# Substitutions in a minibinder against Trypanosoma heat shock protein 67Bb

The target is heat shock protein 67Bb from Trypanosoma, possibly a single domain of it.

Target sequence: MPLNYDQMVDLVNRNQSGESHIPIIDVRGEDEVSDTGMIPTAVNVPLNELADAVHLKDSAFAEKYGSEKPEKSKPVVLYCLKGMRAEKAREVLEQEGYTAINTYPGSWEEWSAHH

Starting minibinder: DRDLERMRRLLEALYEERDSLSPRMRYLFGVFLQGYKLFRKGRMSPSQRRYFRRAVREAAEVIERARREGSLPEPLGEIFDIFARYLRQQ

Folding the sequences together gives this model.
């Protein structure tokens, strides 16, 4: 299900307090993220690496991307710059067996306008 | 790199036991995974360095409280000390 801005703020706050640990994945390119930063508690897994990334062993994923690998049956949230790559990423993860995929369509463009 | 390999081992141990961490300690674990990724690359953009410095500073407050309460998982304290030392050398 798509999340709106207020729902994203709530999720970020819950991740920061430890009340949740739902992965938020920024699927933009590494150079984009290095230039602008990311939504708090997010990690960067570029869209073109995503399918291979989820095939890594858990420790290898954590080493490469700096987060726990998302579990296939548990929630994960995807975003990018404007939402289009996040929809592609959703399709990639669905093909890999993920069953609880959400997107933040407002993505970095909306987030950065408020922050 | 001796610090890099030590952190890797400590993070692997924390990963195996992550469900037993308190909510706040599990948040710190995520922060340290990101910090390790940045540390391992050896080169940080100005925005990445700002993020890392703030993250270590926020972690210090949580670590200090957990040490006083006797609730700090040893691997988290050890990783924090490595990051803090690195920042002092900058």
């Amino acid at each position: 299900m798509p999340l709106n801005y207020d729902q994203m703020v709530d999720l970020v706050n819950r991740n920061q307090s430890g009340e949740s640990h739902i992965p938020i994945i920024d699927v933009r390119g590494e150079d984009e993220v290095s230039d602008t930063g990311m939504i708090p508690t997010a990690v960067n897994v570029p869209l073109n690496e995503l399918a291979d990334a989820v095939h890594l062993k858990d420790s290898a994923f954590a080493e490469k991307y700096g987060s726990e690998k998302p579990e296939k049956s548990k929630p994960v949230v995807l975003y990018c710059l404007k939402g289009m790559r996040a929809e592609k990423a959703r399709e990639v993860l669905e093909q890999e067996g993920y069953t609880a995929i959400n997107t933040y369509p407002g993505s970095w463009e909306e987030w950065s306008a408020h922050h | 790199d001796r610090d890099l390999e030590r952190m890797r081992r400590l993070l692997e141990a924390l990963y195996e036991e992550r469900d037993s961490l308190s909510p706040r300690m599990r948040y710190l674990f995520g922060v340290f995974l990101q910090g390790y990724k940045l540390f391992r690359k050896g080169r940080m953009s100005p925005s990445q360095r700002r993020y890392f410095r703030r993250a270590v500073r926020e972690a210090a407050e949580v670590i200090e409280r957990a040490r006083r309460e006797g609730s700090l998982p040893e691997p988290l304290g050890e990783i924090f000390d490595i990051f803090a030392r690195y920042l002092r050398q900058q």

Every structure and binding outcome here comes from computation, not from experiment.

1. Q48F, in the binder's third helix, is predicted to be severely damaging. The original Gln48 only grazes the target's Ser34, and with phenylalanine there, no reliable bound model emerges. Losing so faint a contact hardly explains the result, though the bulky ring may fit poorly. The starting sequence remains the working design.

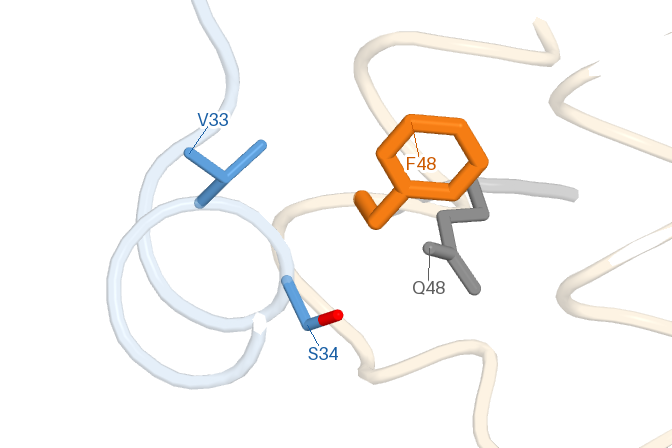
Q48F near the target's Val33 and Ser34, with the old side chain in gray, the new one in orange and target residues in blue. The close-ups each come from a single predicted structure, whose polar contacts are dashed; the discussion ignores those that don't recur across predictions.

2. With P23G, Q34N and Q48F together, predicted affinity falls steeply. In the working design's second helix, Pro23 rests on the target's Gly18, while Gln34 lies against Val43 and Gly66 and hydrogen bonds to the backbone of Tyr65 and Gly66. The variant cannot be placed with confidence and is dropped. Q48F alone could account for that.

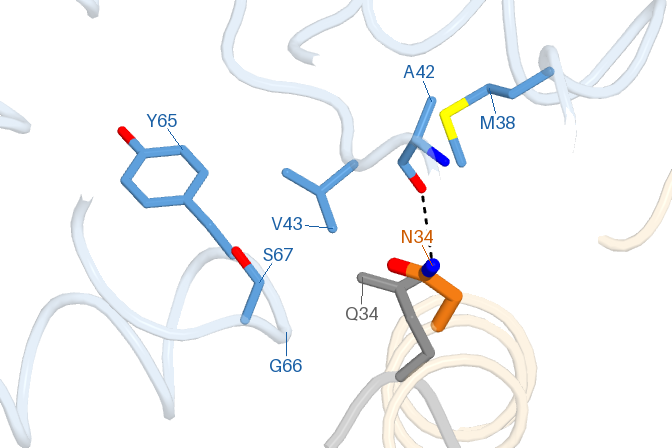
Q34N with the target's Ala42, Val43, Tyr65 and Gly66.

3. P23G alone is predicted to be tolerated, with no clear change. Glycine gives up the proline ring's packing on the target's Gly18 and only brushes Ser17 and Gly18, so that packing seems to contribute little. The working design keeps Pro23.

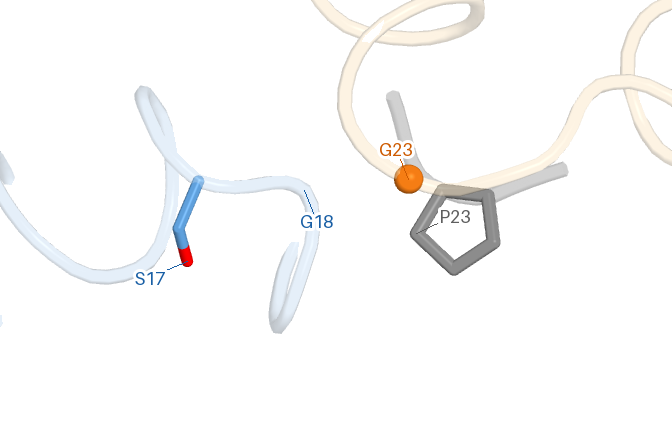
P23G beside the target's Ser17 and Gly18.

4. Pairing Q34N with Q48F is computed to be highly unfavorable, again leaving no trustworthy pose. Asparagine is a carbon shorter than glutamine and might not reach the backbone of the target's Tyr65 and Gly66. But Q48F is equally damaging by itself, so this discarded variant says little about binder position 34.

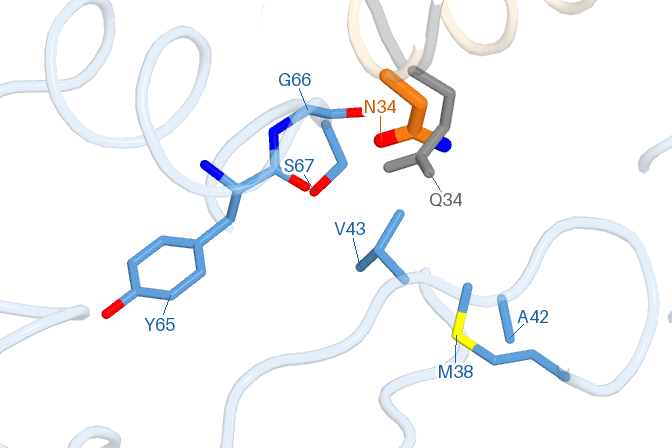
Q34N laid onto the earlier design's pose, near the target's Val43, Tyr65 and Gly66.

5. Predicted affinity is far lower with Y15R, R26S and R40Q. In the working design, Tyr15 of the first helix covers the target's Asp58, Ala62 and Glu68. Binder Arg26 leans on His21 and forms a salt bridge with Glu68, and binder Arg40 hydrogen bonds to the Glu63 backbone. The variant yields no dependable complex and is set aside. Removing an aromatic ring and both arginines from an acidic surface is a plausible cause.

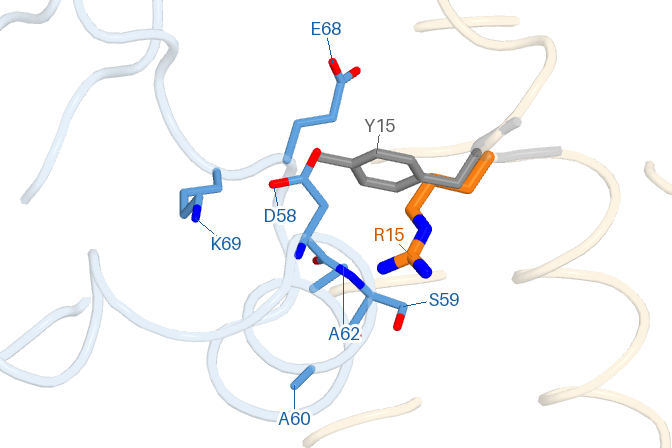
Y15R laid onto the earlier design's pose, with the target's Asp58, Ala62 and Glu68.

6. Combining P23G, K37V and Q48F raises predicted affinity sharply. In the second helix, Lys37 lay on the target's Tyr65 and Gly66, whereas the compact, nonpolar Val37 sits on Glu63 and Gly66. Gly23 barely reaches the target, and Phe48 makes no lasting contact. Binder Gln34 trades its bonds to Tyr65 and Gly66 for one to the Ala42 backbone, binder Lys41 bonds to the Lys64 backbone, and binder Arg43 settles against Glu30. Since P23G alone is neutral and Q48F alone damaging, K37V probably enables this rearrangement, though it is never tried separately. All three substitutions enter the working design.

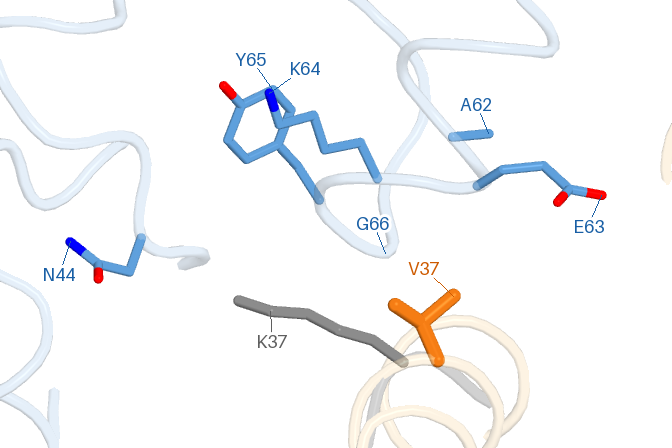
K37V with the target's Glu63, Tyr65 and Gly66.

7. G23D, Q34E and Y51E are jointly predicted to be very damaging. Binder Asp23 gains packing on the target's Gly18, but Glu34 loses the hydrogen bond to Ala42 and its close fit on Val43. In the third helix, replacing Tyr51 removes the contact with the target's Pro40. Glutamate normally cannot donate a hydrogen bond as glutamine does, and added negative charge may suit this acidic target poorly. None is kept.

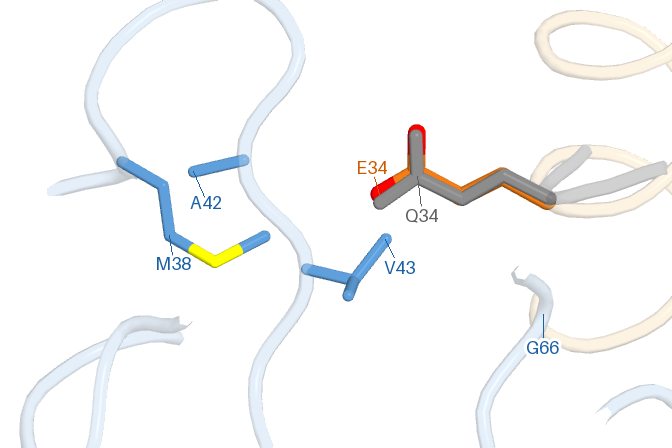
Q34E with the target's Met38, Ala42, Val43 and Gly66.

8. Y27S with F29A, both in the second helix, lowers predicted affinity greatly. Tyr27 rested against the target's Gln16, while serine hydrogen bonds to the backbone of Asn15 and Gln16. Ala29 loses the light touch that Phe29 had on the target's Glu68, and binder Leu33 picks up Ala62. The new contacts apparently cannot replace the aromatic bulk, which may also support the binder's fold. The working design is unchanged.

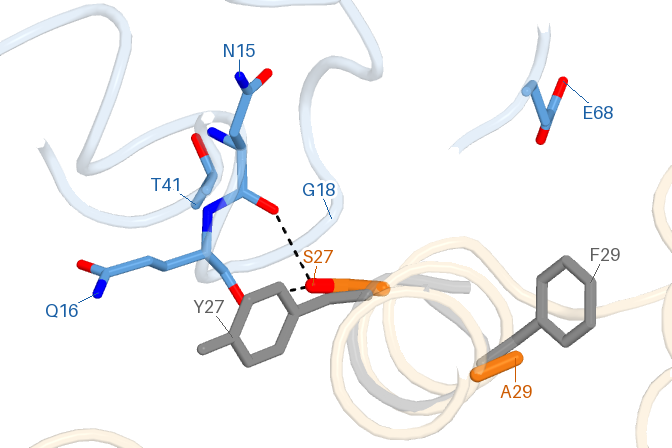
Y27S and F29A with the target's Asn15, Gln16 and Glu68.

9. Q34N on its own is predicted to be tolerated, leaving the outcome about level. Like glutamine, asparagine bonds to the backbone of the target's Ala42 and lies on Val43, so either amide seems to serve. Binder Lys41 adds a salt bridge to Glu30, and binder Ser47 a bond to the Thr36 backbone, without evident benefit. Gln34 stays.

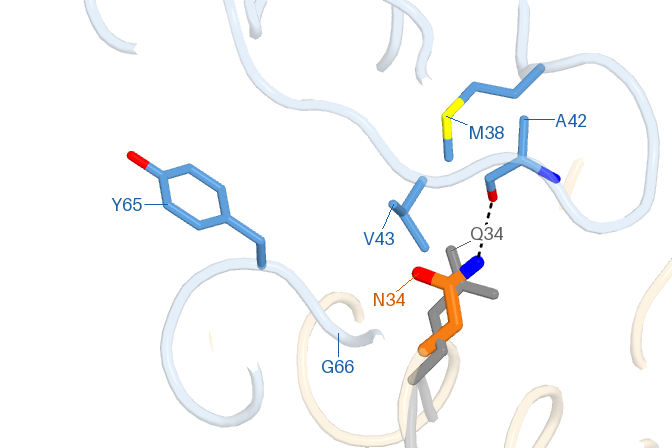
Q34N near the target's Met38, Ala42 and Val43.

10. The variant carrying R8W, Q34L and K41M is computed to be strongly unfavorable. Binder Arg8, in the first helix, has no steady partner, but Gln34 and Lys41 bond to the backbone of the target's Ala42 and Lys64, respectively. Leucine and methionine side chains cannot donate such bonds, which may be why no convincing pose is found. The variant is dropped.

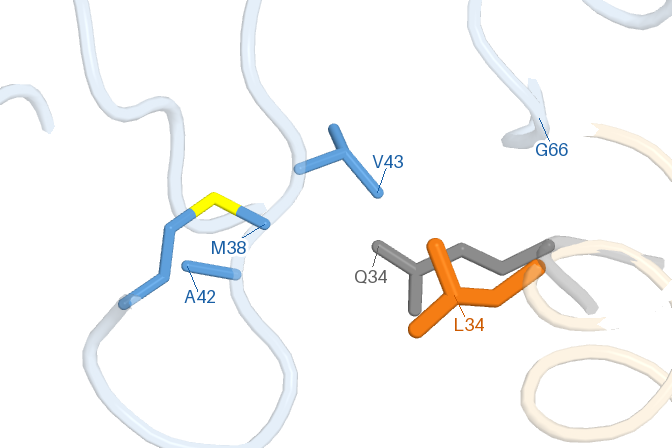
Q34L laid onto the earlier design's pose, with the target's Ala42 and Val43.

11. Predicted affinity falls a long way with G23D, V37Y and Y51L, and the binder's placement becomes uncertain. Binder Val37 fits against the target's Glu63 and Gly66, where tyrosine may be too large. The variant also removes the Tyr51 ring from the target's Pro40 and adds a charge near Gly18, so the cause is unresolved. Nothing carries forward.

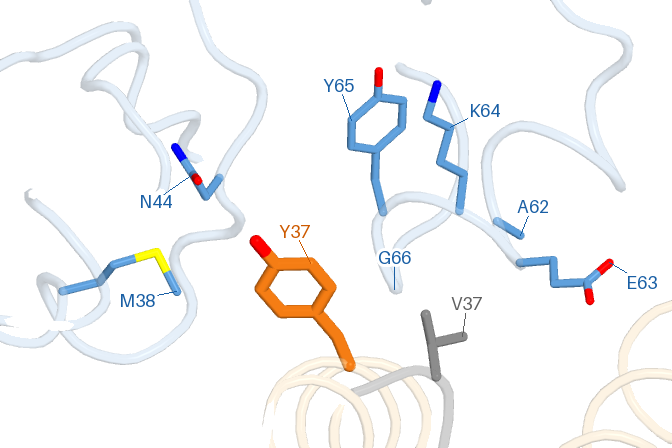
V37Y with the target's Glu63, Lys64, Tyr65 and Gly66.

12. S47Y, in the third helix, is predicted to be advantageous. Serine offered a hydrogen bond to the backbone of the target's Gly37. Tyrosine spreads over Thr36 and Gly37 and bonds to the Met38 backbone instead. Nearby, binder Phe48 now packs against Val33 and Met38, and binder Ser45 bonds to the Ser34 backbone. Closer seating of this helix probably explains the gain, and Tyr47 joins the working design.

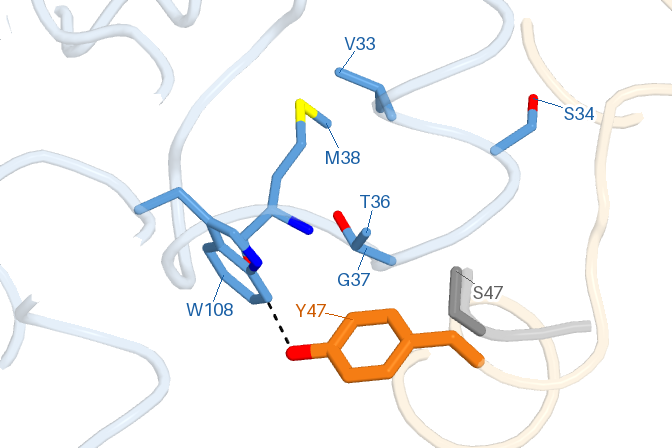
S47Y with the target's Val33, Thr36, Gly37 and Met38.

13. Q34N, now alongside Tyr47, leaves predicted affinity essentially unchanged. The shorter amide again preserves the bond to the target's Ala42 backbone and the contact with Val43. The working design retains glutamine.

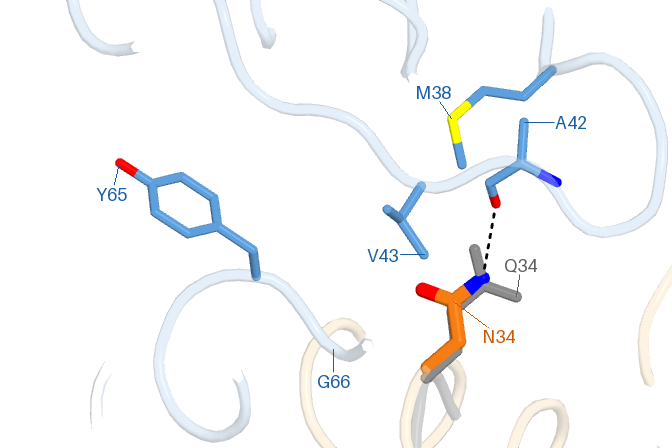
Q34N beside the target's Ala42 and Val43.

14. R18K together with L28F is computed to be favorable. In the first helix, Lys18 still lies against the target's Glu68 but lacks arginine's salt bridge. Position 28, in the second helix, has no lasting target contact as either leucine or phenylalanine. The gains appear elsewhere: binder Tyr15 packs on Glu68, while binder Tyr36 and Arg40 engage Glu63 through a hydrogen bond and a salt bridge, respectively. The effect looks indirect and cannot be assigned to either substitution. Both enter the working design.

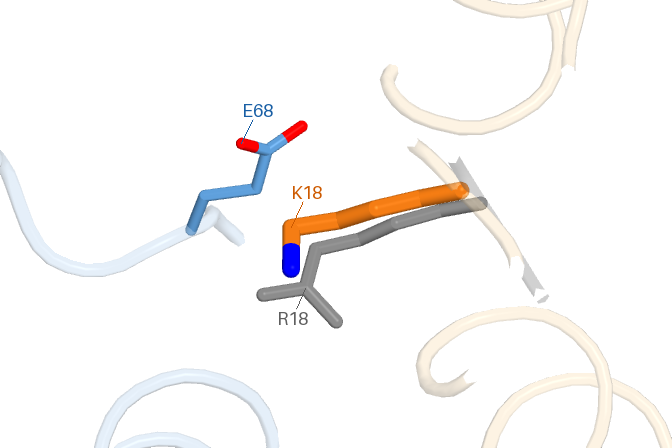
R18K beside the target's Glu68.

15. Predicted affinity is lower with R8K, R24N and L33Q. Binder Lys8 gains a salt bridge to the target's Glu63, but Asn24 loses arginine's bond to the Gln16 backbone and its packing on Ser17. Leu33, in the second helix, covered the target's Ala62, Gly66 and Ser67, whereas glutamine keeps only Gly66. Binder Tyr15 also slips off Asp58 and Glu68. These losses seem to outweigh the salt bridge and some new packing by binder Val37 and Ser45, and the variant is dropped.

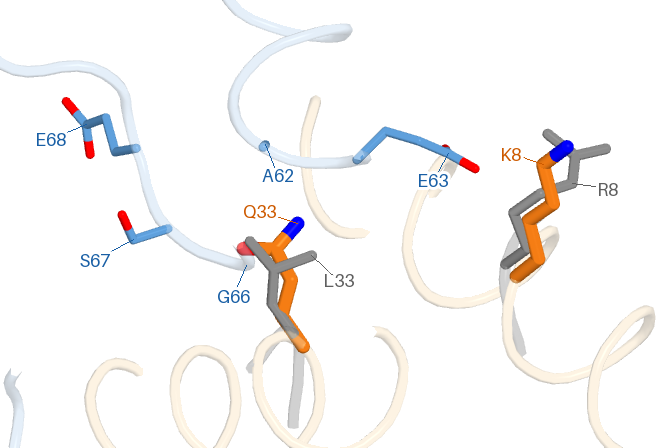
L33Q and R8K with the target's Ala62, Glu63, Gly66 and Ser67.

16. The reversal Y47S is predicted to be tolerated, with little net change. Serine bonds to the backbone of the target's Gly37, replacing tyrosine's packing there and its bond to Met38. Binder Val37 and Ser45 gain contacts, while Tyr15, Tyr36 and Lys41 lose some. Tyrosine's earlier advantage thus seems to depend on the surrounding sequence. The working design keeps Tyr47.

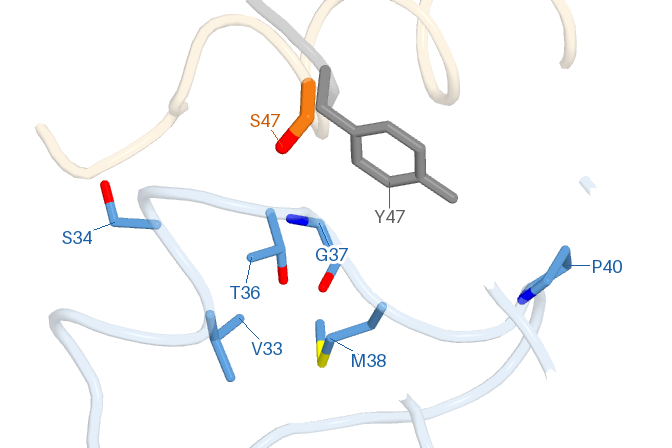
Y47S with the target's Thr36, Gly37 and Met38.

17. R24N, R26D and Y47S together are predicted to be heavily damaging, with no credible complex. Because Y47S is neutral alone, suspicion falls on the two arginine replacements. Binder Arg24 held the target's Gln16 and Ser17, and aspartate at binder position 26 would put a like charge where arginine paired with Glu68. The variant is discarded.

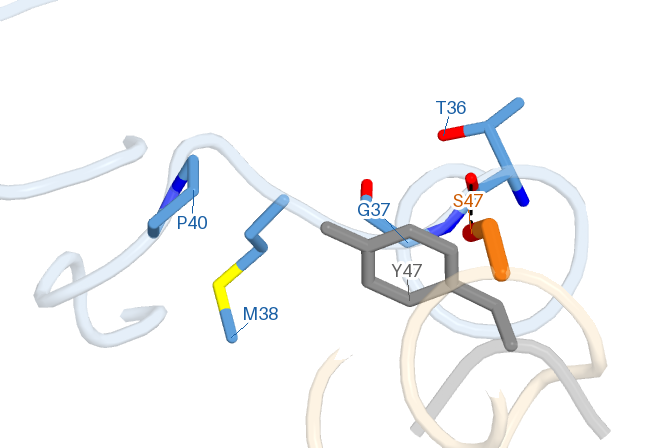
Y47S near the target's Gly37, Met38 and Pro40.

18. Y15N with R26P makes predicted affinity fall substantially. Binder Asn15 keeps none of tyrosine's contacts with the target's Asp58, Ala62 and Glu68. Binder Pro26 still meets His21 but cannot pair with Glu68, and proline may distort the second helix. Binder Lys18 forms a salt bridge to Glu68, and Tyr36 and Val37 add packing, apparently without compensating. Neither substitution is kept.

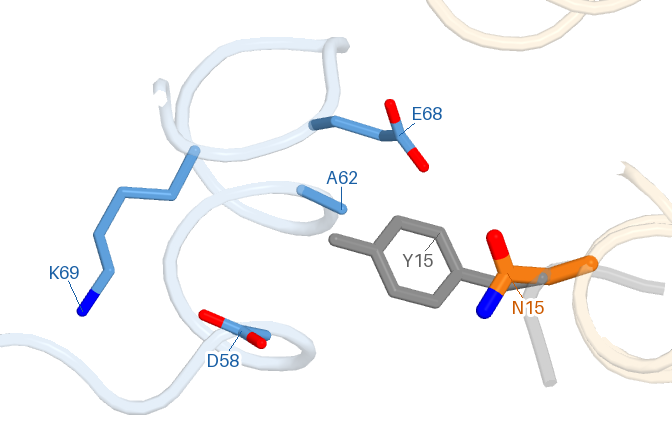
Y15N with the target's Asp58, Ala62 and Glu68.

19. G23M, L33Y and Y51L are computed to be deeply unfavorable as a set, and no pose can be trusted. Tyrosine may crowd the place where binder Leu33 meets the target's Ala62, Gly66 and Ser67. Leucine at binder position 51 cannot reproduce tyrosine's hydrogen bond to the Thr41 backbone or its flat contact with Pro40. Met23 also adds bulk near the target's Gly18 and His21. The working design stands.

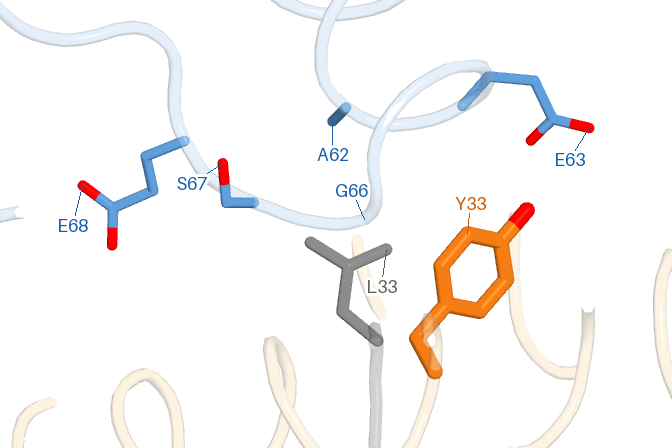
L33Y laid onto the earlier design's pose, with the target's Ala62, Gly66 and Ser67.

The best design overall comes from variant 14 and carries R18K, P23G, L28F, K37V, S47Y and Q48F. Its interface is modelled with confidence, and its predicted affinity is far higher than that of the start.

Final minibinder: DRDLERMRRLLEALYEEKDSLSGRMRYFFGVFLQGYVLFRKGRMSPYFRRYFRRAVREAAEVIERARREGSLPEPLGEIFDIFARYLRQQ

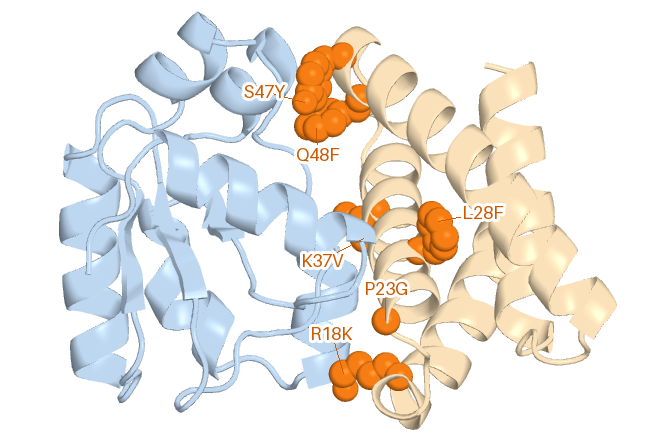
The final complex, with the target in pale blue, the binder in pale orange and side chains that differ from the start as orange spheres.

Against this target, the predictions favor a binder whose second helix carries most of the interface. That means modest nonpolar side chains at binder positions 33 and 37, against the target's stretch from Ala62 to Ser67, and an amide, glutamine or asparagine, at 34 for the Ala42 backbone. Positive side chains face the target's acids: Arg26 meets Glu68, Arg40 meets Glu63 alongside Tyr36, Lys41 meets Glu30, and Arg43 meets Glu30 and Asp31. Binder Arg24 holds the Gln16 backbone.

Aromatic rings flank this center, with binder Tyr15 on the target's Asp58, Ala62 and Glu68, Tyr27 on Gln16, and Tyr51 on Pro40. The value of binder Tyr47 and Phe48, near the target's Gly37 and Met38, depends on the rest of the sequence.

The predictions disfavor variants that remove the rings at 15, 27 or 51, replace Arg24 or Arg26, put tyrosine at 33 or 37, or exchange the amide at 34 for an acidic or nonpolar group. These warnings rest on combined substitutions, so each position's share remains uncertain.